Engineer: The target is a nuclear transport factor 2 family protein from an Acidimicrobiaceae bacterium: MDDSTPSAHRSPDADWLAIVRLTHDYCWAIDTRKWEALRNVFHPDVDADLAAGAPVHGVEAVIDLISSVLGGLDASQHMVNTHQISIDGNTATGRCSVLAQHVRRGTEGGSKFLFAGWYDDEYRYGPHGWRITRRRIVPKWTDGNRAVISG

The starting minibinder is: NEKEKKKKKMERLIKILMRILKQLGEKNPEAAKMAKEAEKIMKDSKDPPGDPDLIRLLKKVAFLFIF

In silico complex, binder last:
């Protein structure tokens, strides 16, 4: 059987952990600038509402947008936790809190911008394991200088 | 080459951002005004992916996003 996924040992607890891993892999992909690794996190047909009020469709569009906006930062650090996940066979819904710090040195007004909120996500299990099929970012508060993102 | 890759990425980004801006314009008059402005620049520009006015305007859309 396939050794690229842990699909041979499905259980509710294993699925829960695999989904949490997806949310961690998202953070690591962005924070280490490994943009292509997002293809292992998002379903190719993902719908992502990235706080702009209109969804972005498709993993390639999501990668292009994320890398364009965040690629010029000196650093970013995404922390996710407090997961709530409900699994029904090969689909799941869930949410997790996020704190995301952004750093661009030399920005007038301050070098840091902090975003706080959570992700509302839908997941599907497929041939390559679990993937995020829908993400909605829910902002709650921010701190610092938004010009850090804008450059 | 690297220059051609960057231009193709910019073309894809413009398509993404224009689609988003038009969708936002259905609910937001300021976004609708920006969408009309961007469409005019694209129509009049000799090289839309390299047009600084278009890039500047679409960066405002990109800054709406959180990741």
């Amino acid at each position: 059987m396939d050794d690229s996924t842990p699909s041979a040992h499905r259980s509710p607890d294993a699925d829960w952990l695999a989904i949490v891993r997806l949310t961690h892999d998202y953070c690591w992909a962005i924070d280490t600038r490994k943009w292509e690794a997002l293809r292992n996190v998002f379903h190719p047909d993902v719908d992502a509402d990235l706080a702009a009020g209109a969804p972005v469709h498709g993993v390639e569009a999501v990668i292009d947008l994320i890398s364009s906006v965040l690629g010029g930062l000196d650093a970013s650090q995404h922390m996710v936790n407090t997961h709530q996940i409900s699994i029904d066979g090969n689909t799941a819904t869930g949410r997790c809190s996020v704190l995301a710090q952004h750093v661009r040195r030399g920005t007038e007004g301050g070098s840091k911008f902090l975003f706080a909120g959570w992700y509302d996500d839908e997941y599907r299990y497929g041939p390559h394991g679990w993937r995020i099929t829908r993400r909605r970012i829910v902002p709650k508060w921010t701190d610092g200088n938004r010009a850090v993102i804008s450059g | 080459n690297e220059k051609e890759k960057k231009k193709k990425k910019m073309e894809r980004l413009i398509k993404i951002l224009m689609r988003i801006l038009k969708q936002l314009g259905e609910k937001n008059p300021e976004a609708a005004k920006m969408a009309k402005e961007a469409e005019k620049i694209m129509k009049d520009s000799k090289d839309p992916p390299g047009d600084p006015d278009l890039i500047r305007l679409l960066k405002k859309v990109a800054f709406l996003f959180i990741f």

Where does it sit?

Analyst: Its first helix lies across the target's Gly53 to Val56 and Ala61 to Ser68. Its third helix meets the target's C-terminal end, and its tail, residues 65 to 67, reaches in around target Leu50. All structures and binding changes here are a model's predictions, not measurements.

Engineer: What does L13F do in the first helix?

Analyst: The modelled interaction gets weaker. Phenylalanine keeps leucine's contacts with target Leu65 and Ser68 and adds Val69, but binder Leu64 loses target Ala52. The ring may disturb the fit elsewhere.

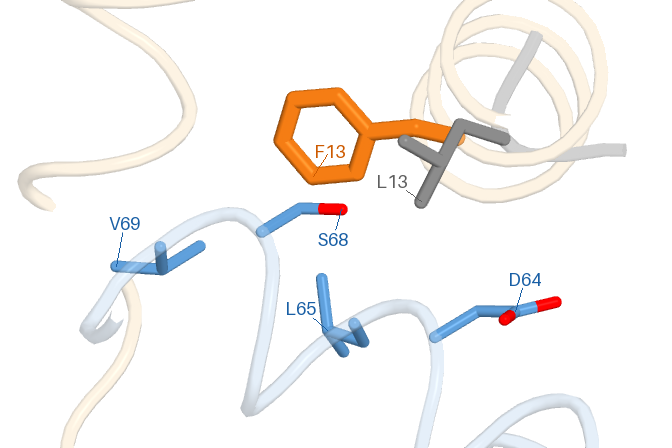
L13F beside target Asp64, Leu65, Ser68 and Val69, with the old side chain gray, the new one orange and target residues blue. In every panel, a dashed line is a polar contact in that particular model; the description keeps to bonds found in a majority of the models.

Engineer: And L13W?

Analyst: Also a predicted loss. Tryptophan retains only target Ser68, and contacts shift along the helix, with binder Lys9 losing its hydrogen bond to target Ser67. The position seems short of room for aromatics.

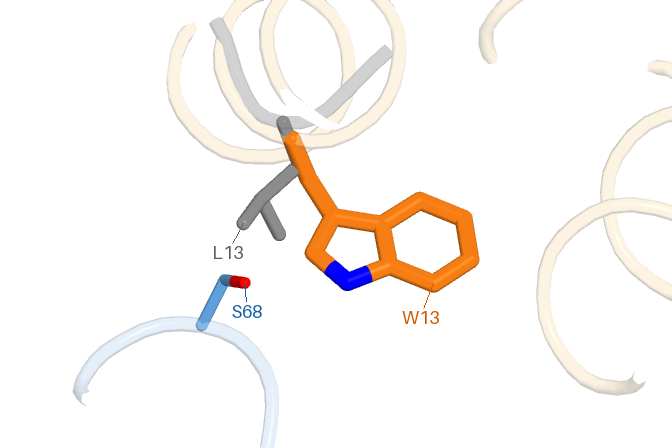
L13W near target Ser68, with the old binder overlaid on the new pose.

Engineer: What about L24F, farther along that helix?

Analyst: It is much less likely to bind, by the model. Leucine rests on target Gly53 and Ala54, whereas this variant has no reliable placement. A ring may fit poorly so close to the target's backbone.

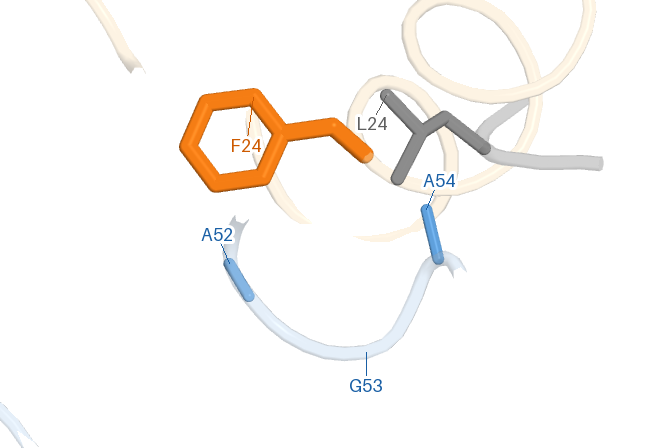
L24F with target Ala52, Gly53 and Ala54.

Engineer: And the polar substitution L24N?

Analyst: A large predicted loss, again without a dependable pose. An amide is probably a poor replacement for leucine's nonpolar cover over that target loop.

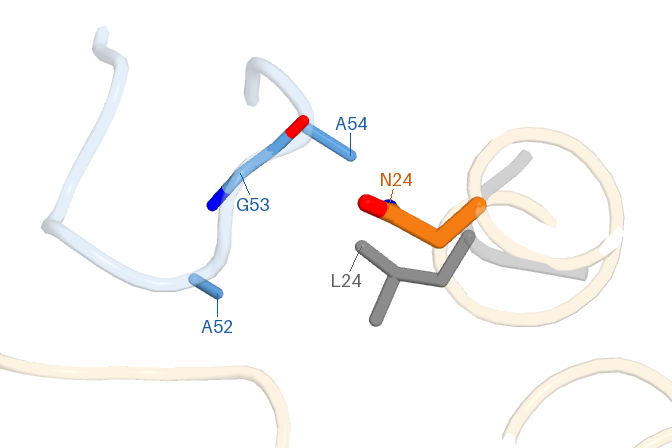
L24N overlaid on the earlier design's pose, beside target Ala52, Gly53 and Ala54.

Engineer: How does F63I fare in the third helix?

Analyst: The prediction hardly moves, so the baseline, our best design so far, stays. Isoleucine loses target Ile149 but touches Arg146, keeping both the Ser150 contact and the backbone hydrogen bond to Arg146. The ring appears dispensable.

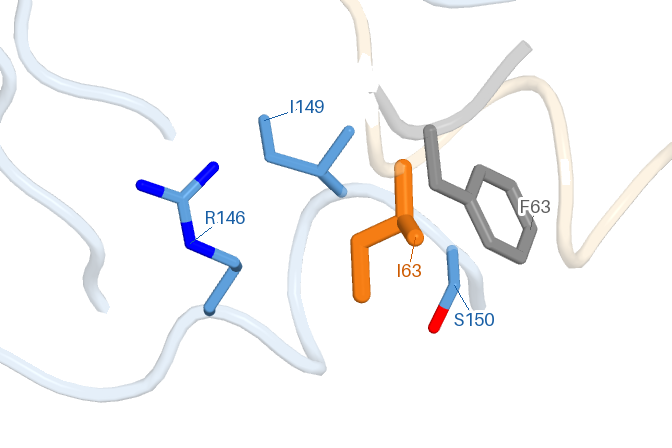
F63I with target Arg146, Ile149 and Ser150.

Engineer: What happens with F65Y in the tail?

Analyst: The modelled interaction weakens. Phenylalanine touches target Leu50, Ala52, Val56 and Leu65, while tyrosine keeps only Leu50. Binder Ile66 also loses its backbone hydrogen bond to Leu50, suggesting that a hydroxyl in these nonpolar surroundings displaces the tail.

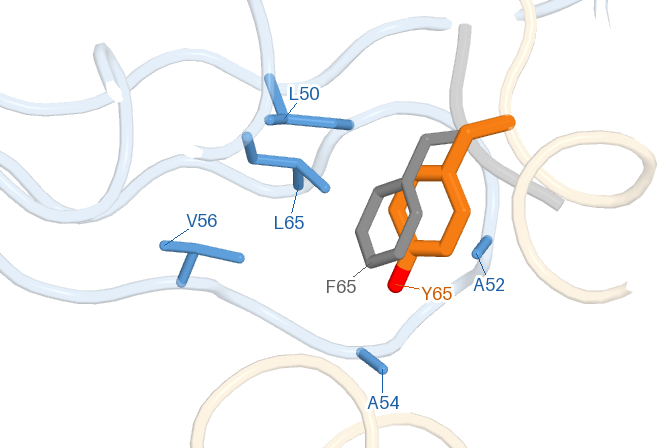
F65Y among target Leu50, Ala52, Ala54, Val56 and Leu65.

Engineer: And F67I, at the tip?

Analyst: A predicted gain, and it becomes the baseline. Isoleucine still meets the target's Leu50, Ile66, Val69 and Leu70, though not Leu65. Its backbone hydrogen-bonds to target His102 in place of Tyr26, His78 and Tyr119. A smaller hydrophobic group may settle more easily into this pocket.

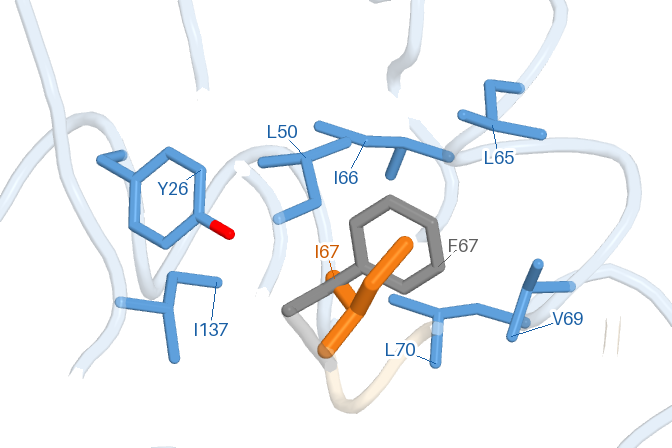
F67I among target Tyr26, Leu50, Leu65, Ile66, Val69, Leu70 and Ile137.

Engineer: What about R19Q together with P49V?

Analyst: The modelled interaction gets stronger, and both are carried forward. Neither position, in the first helix or a loop, steadily touches the target before or after. Binder Ile20 picks up target Val56, and binder Gln23 hydrogen-bonds to the backbone of target Pro55. The effect looks indirect and cannot be assigned to either substitution.

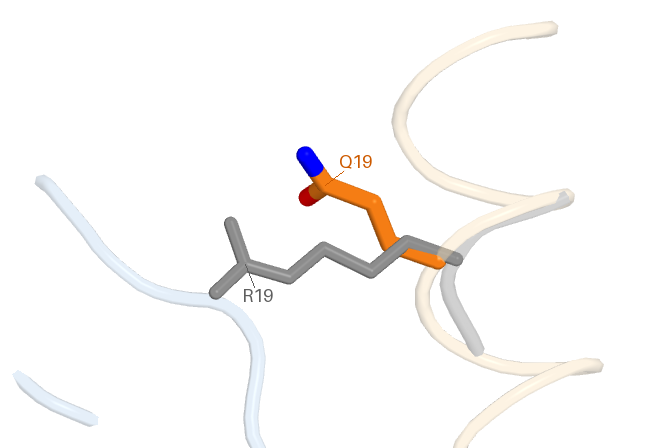
R19Q, with no target residue near enough to draw.

Engineer: What does L24V do?

Analyst: Predicted binding weakens. Valine only grazes the target loop that leucine rests on, and Gln23 loses its new hydrogen bond. Alongside the phenylalanine and asparagine results, this suggests that length, shape and nonpolar character all matter here.

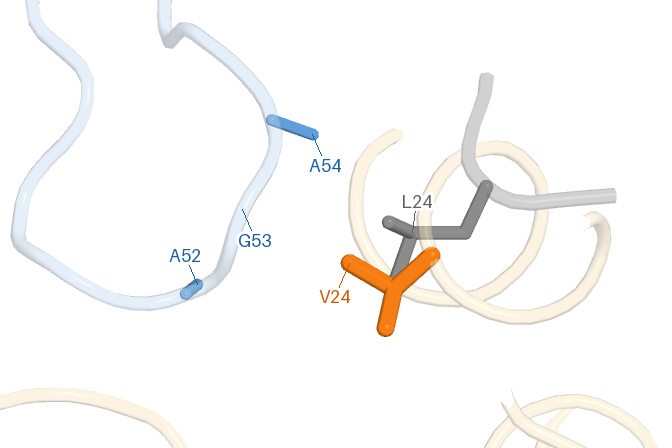
L24V beside target Ala52, Gly53 and Ala54.

Engineer: How about K9P, L13Q, I16V and I67F together?

Analyst: The model finds binding far less likely and gives no trustworthy pose. Proline can disrupt a helix and cannot make lysine's bond to target Ser67. Glutamine adds polarity near target Leu65, valine shortens the reach toward target Val56 and Ala61, and phenylalanine undoes an earlier gain. Their shares cannot be separated.

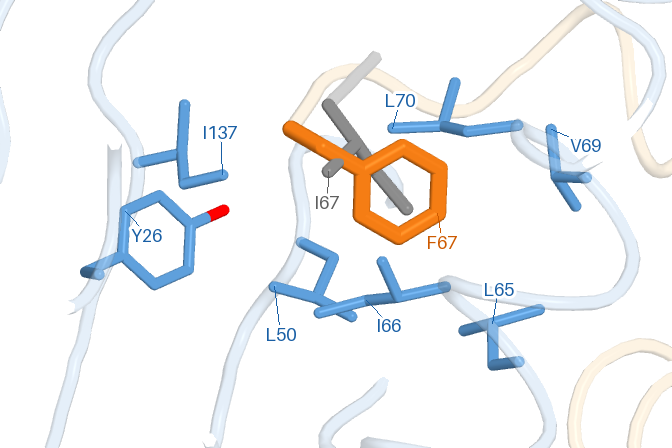
I67F among target Tyr26, Leu50, Leu65, Ile66, Val69, Leu70 and Ile137.

Engineer: And L13V, A62K, F65I and I66Y?

Analyst: A predicted gain, so all four enter the baseline. Binder Val13 gives up target Leu65, which binder Ile16 picks up. Lys62 reaches target Ser150, where alanine had no steady contact. Binder Ile65 touches only Leu50, like the earlier tyrosine, but now the neighboring backbone bond to Leu50 survives. Binder Tyr66 trades target Ala51 for Ile137, keeps Phe115 and Pro139, and hydrogen-bonds to Arg146. No single substitution can take the credit.

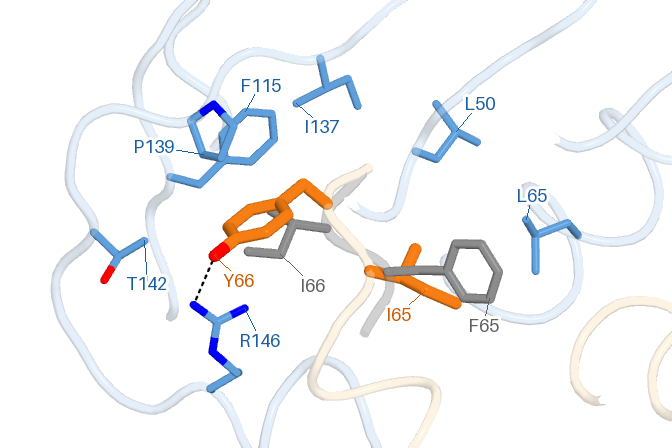
I66Y and F65I with target Leu50, Leu65, Phe115, Ile137, Pro139, Thr142 and Arg146.

Engineer: What comes of R12Q, I16Q, K59N and F63M?

Analyst: The modelled interaction gets much weaker. Gln12 lacks arginine's salt bridge to target Asp64, and Gln16 loses target Val56 and Leu65. Asn59 settles against target Ser150, while Met63 drops target Ala147. Binder Tyr66 also leaves Arg146. The lost charge pair and nonpolar packing are plausible causes, though neither is isolated.

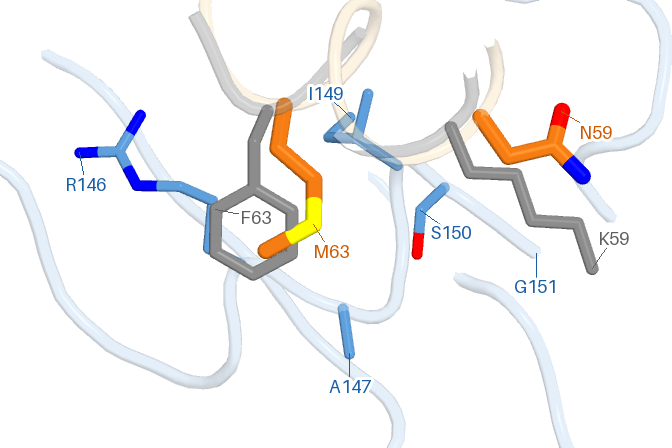
F63M and K59N with target Arg146, Ala147, Ile149, Ser150 and Gly151.

Engineer: And I67V?

Analyst: Predicted binding is about level, and isoleucine stays. Valine loses target Leu50 but keeps the target's Ile66, Val69 and Leu70, with backbone bonds to His78 and Tyr119 replacing that to His102. Either branched side chain seems to serve.

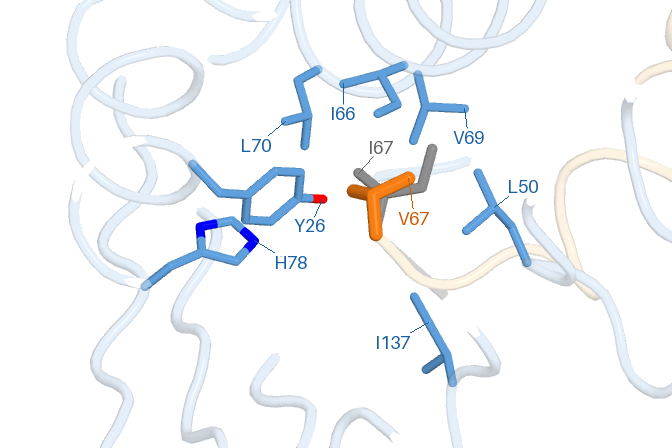
I67V among target Tyr26, Leu50, Ile66, Val69, Leu70, His78 and Ile137.

Engineer: What about K9H in the first helix?

Analyst: There is no real change by the model, so lysine remains. Histidine hydrogen-bonds to target Asp64 instead of Ser67, and one polar contact may offset the other.

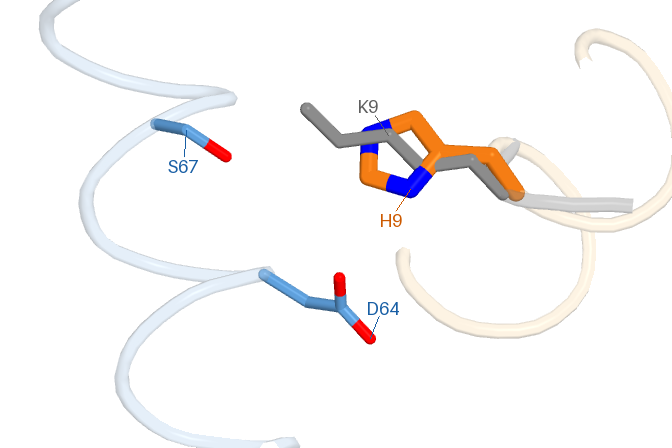
K9H with target Asp64 and Ser67.

Engineer: How does I16K fare?

Analyst: It brings a large predicted loss. Isoleucine covers target Val56, Ala61 and Leu65, but lysine holds only Ala61, and binder Tyr66 loses its bond to Arg146. A charge probably suits this hydrophobic patch badly.

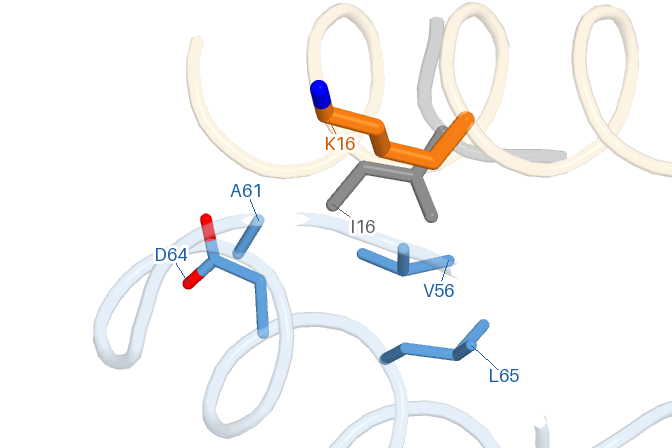
I16K with target Val56, Ala61, Asp64 and Leu65.

Engineer: And F63E?

Analyst: This variant is more likely to bind, by the model, and becomes the baseline. Glutamate loses target Ala147, keeps the backbone bond to Arg146 and adds a hydrogen bond to Ser150. Binder Lys62 shifts from Ser150 to the backbone of target Ser68. Since isoleucine made no difference earlier, polarity may be what helps. Arg146's positive charge could contribute, though no salt bridge appears.

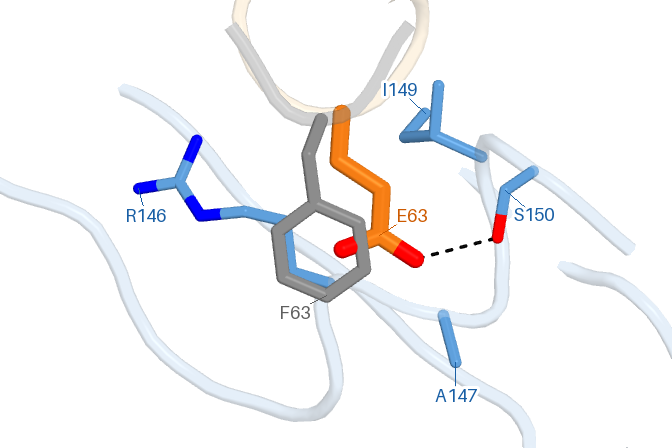
F63E with target Arg146, Ala147, Ile149 and Ser150.

Engineer: What about M42V with Y66F?

Analyst: The modelled interaction is essentially unchanged, and neither is kept. Position 42, in the second helix, stays off the interface. Phenylalanine preserves tyrosine's backbone bond to target Leu50 and its packing on Phe115, Ile137 and Pro139, so the hydroxyl seems unnecessary here.

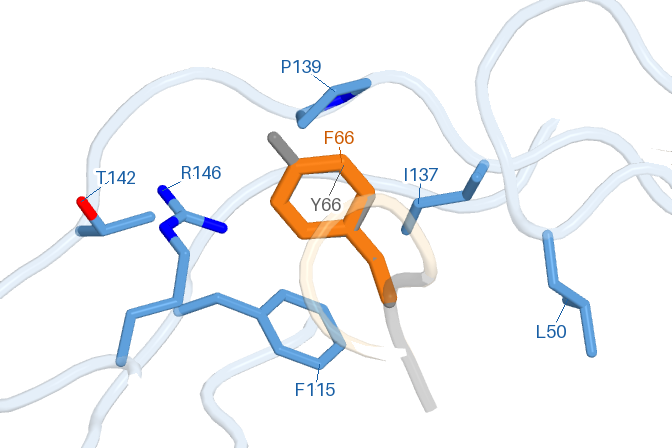
Y66F with target Leu50, Phe115, Ile137, Pro139, Thr142 and Arg146.

Engineer: Which design comes out best overall?

Analyst: The one combining L13V, R19Q, P49V, A62K, F63E, F65I, I66Y and F67I. It has a confidently modelled interface and a large predicted gain over the start: NEKEKKKKKMERVIKILMQILKQLGEKNPEAAKMAKEAEKIMKDSKDPVGDPDLIRLLKKVKELIYI

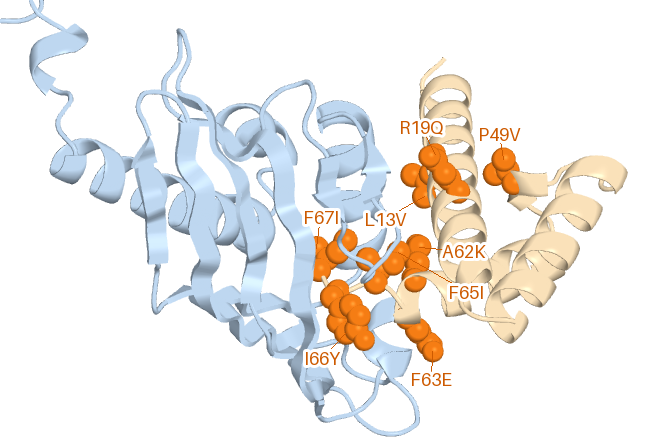
The final complex, with the target pale blue, the binder pale orange and side chains that differ from the start as orange spheres.

Engineer: So what does this target want from a binder?

Analyst: The predictions favor an aliphatic face on the binder's first helix: valine or leucine at 13, Ile16 and Ile20 over target Val56 and Leu65, and Leu24 against target Ala54. Polar contacts flank it, including binder Arg12 paired with target Asp64. At binder position 63, they favor glutamate beside target Arg146 and Ser150.

In the tail, they favor a nonpolar residue at 65, tyrosine or phenylalanine at 66 with its backbone bonded to target Leu50, and isoleucine or valine at 67. They disfavor aromatics at 13, lysine at 16, tyrosine at 65, phenylalanine at 67, and exchanging Leu24 for something bulkier, shorter or polar.